User: How does a small helical protein grip a surface where oily side chains, which favor burial, sit among charged ones, which favor water? The target is a DUF4142 domain-containing protein from Streptomyces.

Target: MGNAGAVTELDKTFLTKVRQAGLWEMPAGRLAQTHASSEAIKRAGMHLLDGHSKLDELAREDSGALNVPIPDKATPEQQGWVDQLKNARGHAFDQLFVDLLRASHGKIFITIGEVRATTKNALVRRLATQTNNTVQDHMDVLEDTGLVKDSTLDDVASTIPK

Starting binder, 69 residues: YEELRRRLDELKAELMRNLGKNAEKFERALREFRRVLREAEEAGMISEDYEIDLRYFKEMLRLIRRRNR

The predicted pose of the binder on its target:
Amino acid sequence: MGNAGAVTELDKTFLTKVRQAGLWEMPAGRLAQTHASSEAIKRAGMHLLDGHSKLDELAREDSGALNVPIPDKATPEQQGWVDQLKNARGHAFDQLFVDLLRASHGKIFITIGEVRATTKNALVRRLATQTNNTVQDHMDVLEDTGLVKDSTLDDVASTIPK
Amino acid sequence: YEELRRRLDELKAELMRNLGKNAEKFERALREFRRVLREAEEAGMISEDYEIDLRYFKEMLRLIRRRNR
């Protein structure tokens, strides 16, 4: 991996965001298998597990190759989301799962575009492209559940930089 | 191919400059980006990165419209 190009502060933030997304979303995907009432939610959970395991592998690879440290724990807020999911069952689980995950994916999707437009690092560009495709798949499966609220989309829209 | 790629890159820069700042200019640039991308694909250009860009900008337009309501 010789010199892949300069690494910006946004690039480093992005690596951290991908790492932390996986750290909470894979547990969320596992919880769906036991806590969800809908097969659509269980399917979305499997997509999360598959997608984020692959992204986390790439993020850890990039961290090593670029000598950019990444955290080993989800944020306190993200851990709180996992805790809420653990305590929910049935339709309440299904709705909470979609609320949290569609918002999170919509927000990181905004960041992905910024990274793809600005990064000069080939490894970061590869990760951002793979993350874009994975996040799009996840947004599609979450939207297919029929449970995405307008308020969730409004929340995401409020995060677009002015 | 080089002319079309150059035009797509210019439109991408314009889209990024206006994202969240000028919805009318953003939307106009997006329509042109889609038009030029279609022309490039009809000419046989490999366009996977630009197709990713198109999907991204379409989602951003939906969000911009929501925020502006």

Advisor: It has to cover the nonpolar patches without stranding charges. Here the binder's third helix lies across target F109, I110, A157 and I160, with target R102, R116 and D154 nearby. All structures and binding effects here are computed, not measured.

User: In the first trial, do the binder mutations L19->F and R66->I damage the interface?

Advisor: No, they likely benefit binding, and this variant becomes the current lead. Loop residue L19 only grazes target I160 and P161, whereas F19 packs against both and reaches I110. On the third helix, I66 gives up arginine's salt bridges to target D150 and D154 but still rests on L153, D154 and A157. Added nonpolar packing may outweigh the lost charge pairs, though this trial cannot divide the credit.

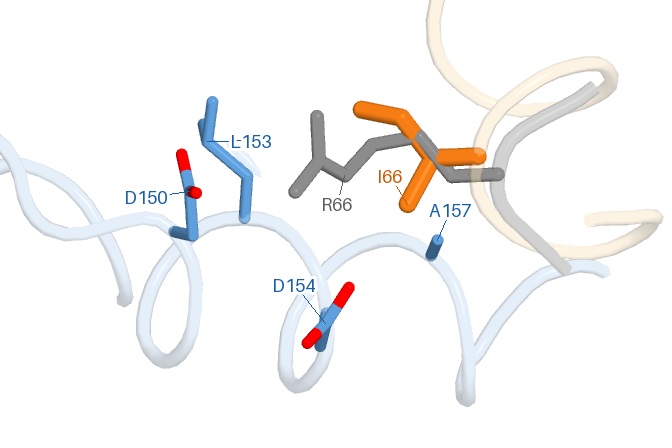
R66->I beside target D150, L153, D154 and A157, with the old side chain gray, the new one orange and target residues blue. The close-ups each come from a single predicted structure, whose polar contacts are dashed; only those that persist from model to model count as bonds in the text.

User: What happens to binding with L63->P?

Advisor: It is predicted to get much weaker. L63, on the third helix, nestles among target I110, V156, A157 and I160. With proline the binder shifts, and this position meets target R102, G106, F109 and I110 instead. Proline lacks the backbone NH a helix needs, so distortion probably compounds the lost packing.

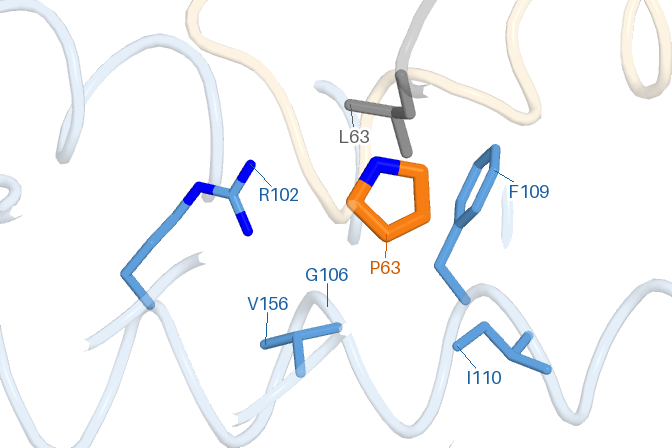
L63->P, with the old binder laid onto the new pose, near target R102, G106, F109, I110 and V156.

User: Are F19->P and R55->T bad news for binding?

Advisor: Yes, predicted binding suffers badly. P19 loses target I110 and only brushes I160 and P161. On the third helix, T55 lacks arginine's hydrogen bond to target Q136 and salt bridge to D140. Both side chains lose reach, and either could be responsible.

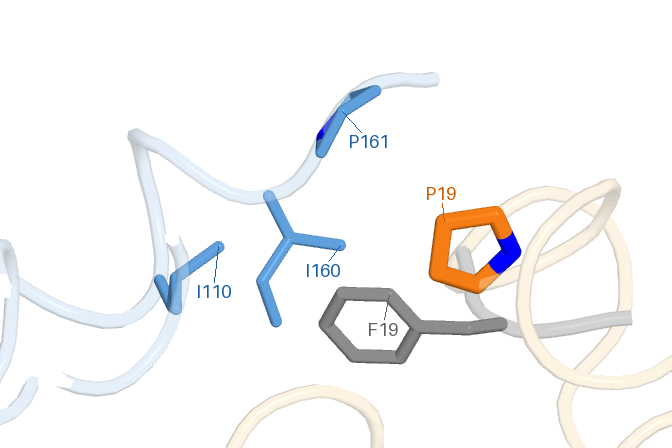
F19->P with target I110, I160 and P161.

User: What verdict would you give K21->Q with R55->K?

Advisor: Unfavorable; modelled binding goes down. Loop residue 21 goes from skimming target K162 to hydrogen bonding with its backbone. K55 stays against target Q136 but loses the hydrogen bond there and the salt bridge to D140. Lysine keeps arginine's charge without reproducing its contacts, though either mutation may cause the decline.

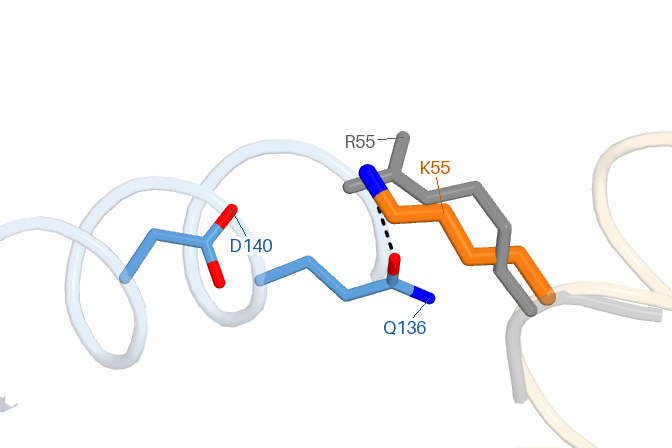
R55->K with target Q136 and D140.

User: Does binding get worse or better with M60->I and L63->V?

Advisor: Most likely neither, so the current lead stays. I60, on the third helix, covers target F109 and I110 as methionine does. The shorter V63 keeps target A157 and I160 but lets go of I110 and V156, while binder R67 gains contacts with target A157 and P161. Both replacements are nonpolar, which may explain the tolerance.

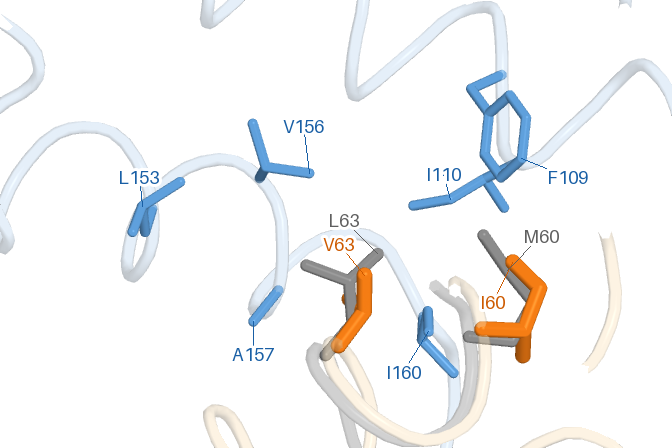
L63->V and M60->I with target F109, I110, L153, V156, A157 and I160.

User: Do Y56->D and L63->V harm the interface?

Advisor: Yes, binding likely suffers severely. Y56, on the third helix, lies against target F109 and G113 and hydrogen bonds to the backbone of F109 and I110. Aspartate gains a salt bridge to target R116 and a hydrogen bond to Q136, but loses G113 and those backbone bonds. V63 again loses target I110 and V156. Since it is tolerated alongside I60, losing the ring is the likelier cause.

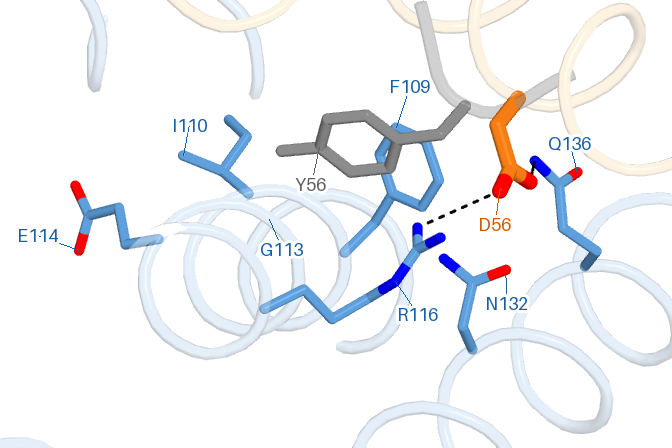
Y56->D with target F109, I110, G113, E114, R116, N132 and Q136.

User: What happens if we go with K21->R and D53->K?

Advisor: Predicted binding gets far weaker, and the binder cannot be placed reliably, so its new contacts are unknown. In the current lead, K21 hardly meets target K162, while D53 on the third helix forms a salt bridge with target R116. Lysine there would plausibly repel that arginine, but the mutations are not separated.

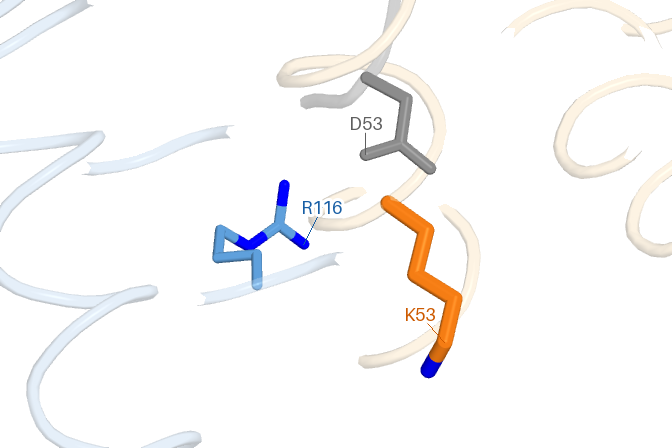
D53->K near target R116, with the variant laid onto the earlier design's pose.

User: Is Y56->W bad news?

Advisor: No, good news: predicted binding rises, and W56 joins F19 and I66 in the current lead. Tryptophan keeps the hydrogen bond to target F109's backbone and the packing on F109 and G113, and trades the hydrogen bond to I110 for packing. Its broader ring probably covers this patch better. The gain comes even though binder R55 loses its packing on target Q136 and salt bridge to D140, so those appear dispensable here.

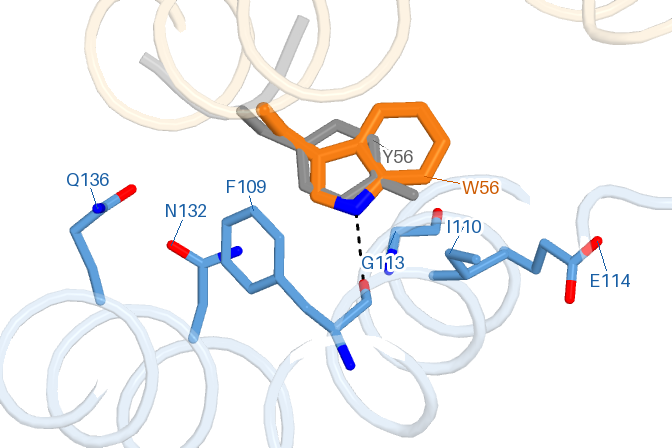
Y56->W with target F109, I110, G113, E114, N132 and Q136.

User: What is your verdict on M60->K?

Advisor: Strongly unfavorable; computed binding falls steeply. Methionine spans target F109 and I110, but lysine keeps only I110, and binder F19 loses its own contact with that residue. Placing a charge in this oily patch probably costs hydration that nothing repays.

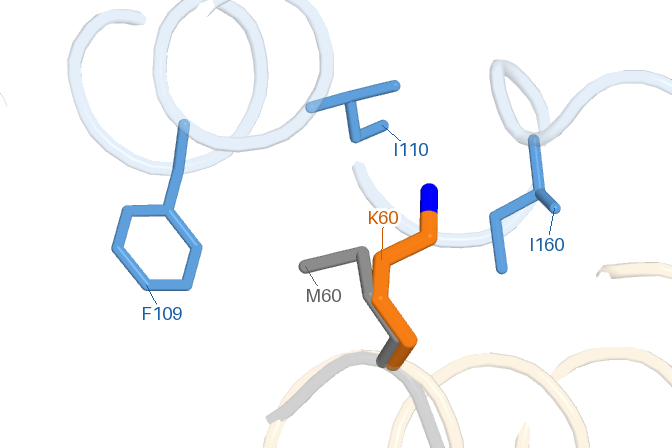
M60->K with target F109, I110 and I160.

User: Is binding worse or better with K21->A and L63->P?

Advisor: Much worse, most likely, and no dependable binding arrangement emerges. In the current lead, K21 rests on target K162, and L63 on target I110, V156, A157 and I160. Proline at 63 is already very damaging alone, so it could explain this result; alanine's effect stays unknown.

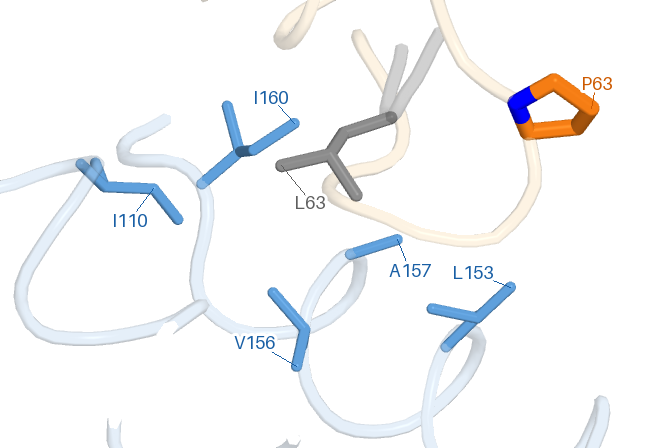
L63->P near target I110, L153, V156, A157 and I160, with the variant laid onto the earlier design's pose.

User: Do K21->W and L63->I damage the interface?

Advisor: Yes, binding likely suffers. W21 loses target K162 and finds no lasting partner. I63 keeps target V156, A157 and I160 but misses I110, as does binder F19. The tolerated variant with V63 also loses I110 at this position, so that loss alone is a weak explanation, and W21 may contribute.

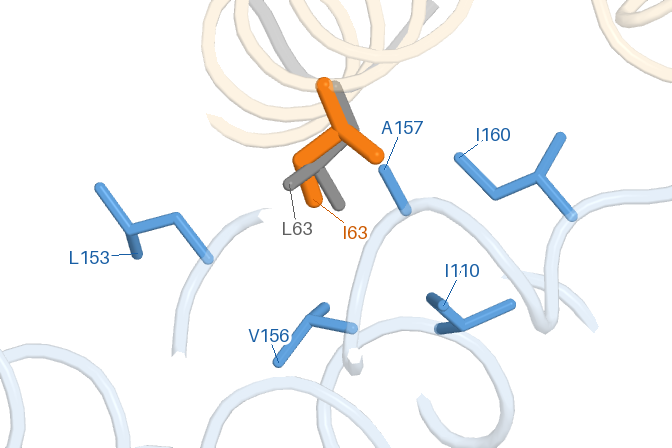
L63->I with target I110, L153, V156, A157 and I160.

User: What does M60->N do to binding?

Advisor: It gets weaker in the prediction, though less drastically than with lysine. The short, polar asparagine makes only glancing contact with target F109, I110 and I160. Binder L63 also slips off target I110, and F19 off P161. This suggests a nonpolar residue at 60 supports its neighbors' packing too.

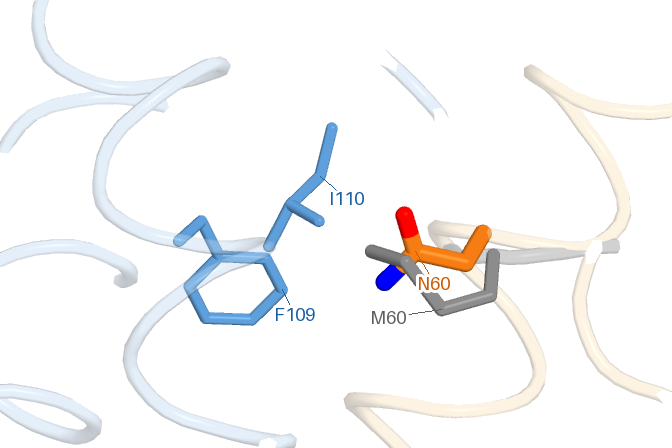
M60->N with target F109 and I110.

User: Is D49->E bad news for binding?

Advisor: No, the prediction is neutral, and the current lead stands. D49, on the third helix, forms salt bridges with target R116 and R125, plus a backbone hydrogen bond to R116. The longer glutamate keeps only the R116 salt bridge, so the other contacts seem to add little.

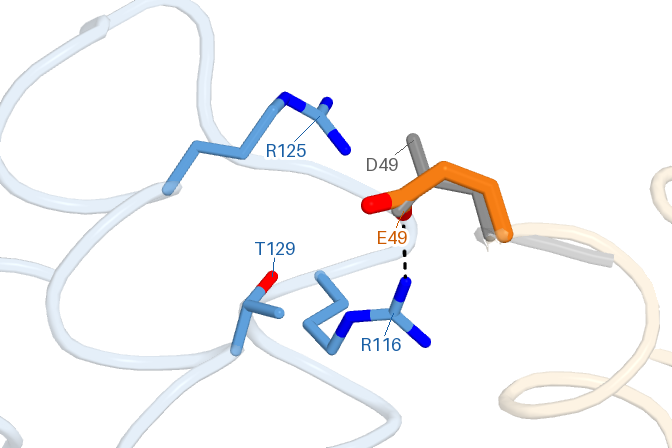
D49->E with target R116, R125 and T129.

User: What verdict does F19->A get?

Advisor: Unfavorable; expected binding goes down. Alanine cannot reach target I110 or I160 and scarcely meets P161. Binder M60 also leaves target F109 and I110 for I160. This lone mutation shows that phenylalanine contributes, probably by bridging the target's helix and its terminal loop.

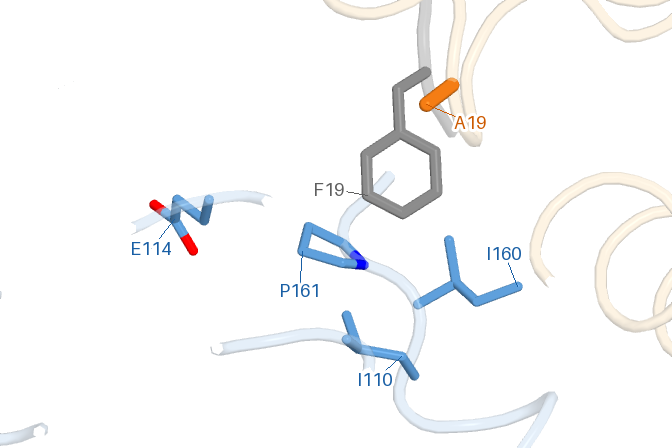
F19->A with target I110, E114, I160 and P161.

User: Does binding get worse or better with D49->Q and E59->L?

Advisor: Most likely neither, so these are not carried forward. Q49 replaces the salt bridges to target R116 and R125 with a hydrogen bond to R116. L59, on the third helix, loses glutamate's salt bridge to target R102 but stays against F109. Neither charge seems essential, although opposing effects could cancel.

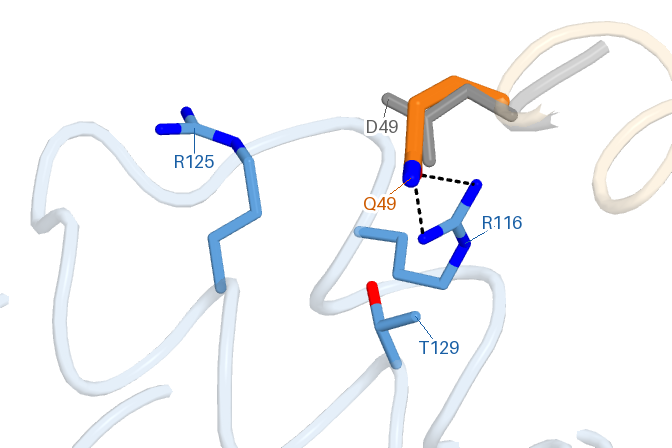
D49->Q with target R116, R125 and T129.

User: Does R62->K hurt the interface?

Advisor: No, binding likely holds, with no gain over the current lead. R62, on the third helix, pairs with target E143 but also sits near the like-charged R102. Lysine makes no persistent target contact, so losing an attraction and a repulsion together may balance out.

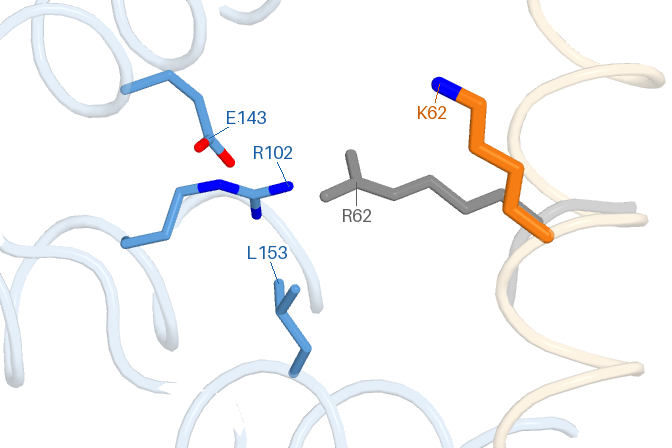
R62->K with target R102, E143 and L153.

User: Which design is best overall?

Advisor: The one carrying L19->F, Y56->W and R66->I. Its predicted binding is far better than the starting binder's, and its interface is modelled with confidence.

Final binder: YEELRRRLDELKAELMRNFGKNAEKFERALREFRRVLREAEEAGMISEDYEIDLRWFKEMLRLIRIRNR

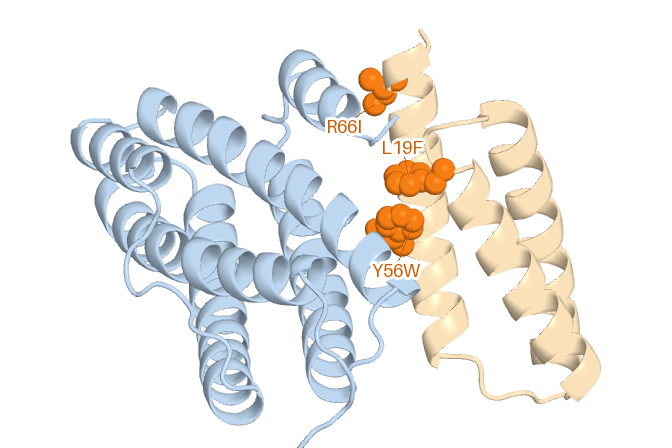
The whole final complex, with the target pale blue, the binder pale orange and side chains that differ from the start as orange spheres.

User: What does this target want from a binder?

Advisor: The predictions favor continuous nonpolar cover over target F109, I110, G113, V156, A157, I160 and P161. On the binder, that means a large aromatic at 56, with tryptophan the best tried, phenylalanine at 19, and hydrophobic residues at 60 and 63. Methionine and leucine serve there, and isoleucine with valine does about as well. Isoleucine at 66 fits against target L153 and A157, though its benefit is never isolated.

The charges at binder 49, 59 and 62 look flexible, while keeping D53 opposite target R116 is the cautious choice. The predictions disfavor proline at 63, small residues at 19, polar or charged residues at 60 and, less certainly, aspartate at 56 or lysine at 53.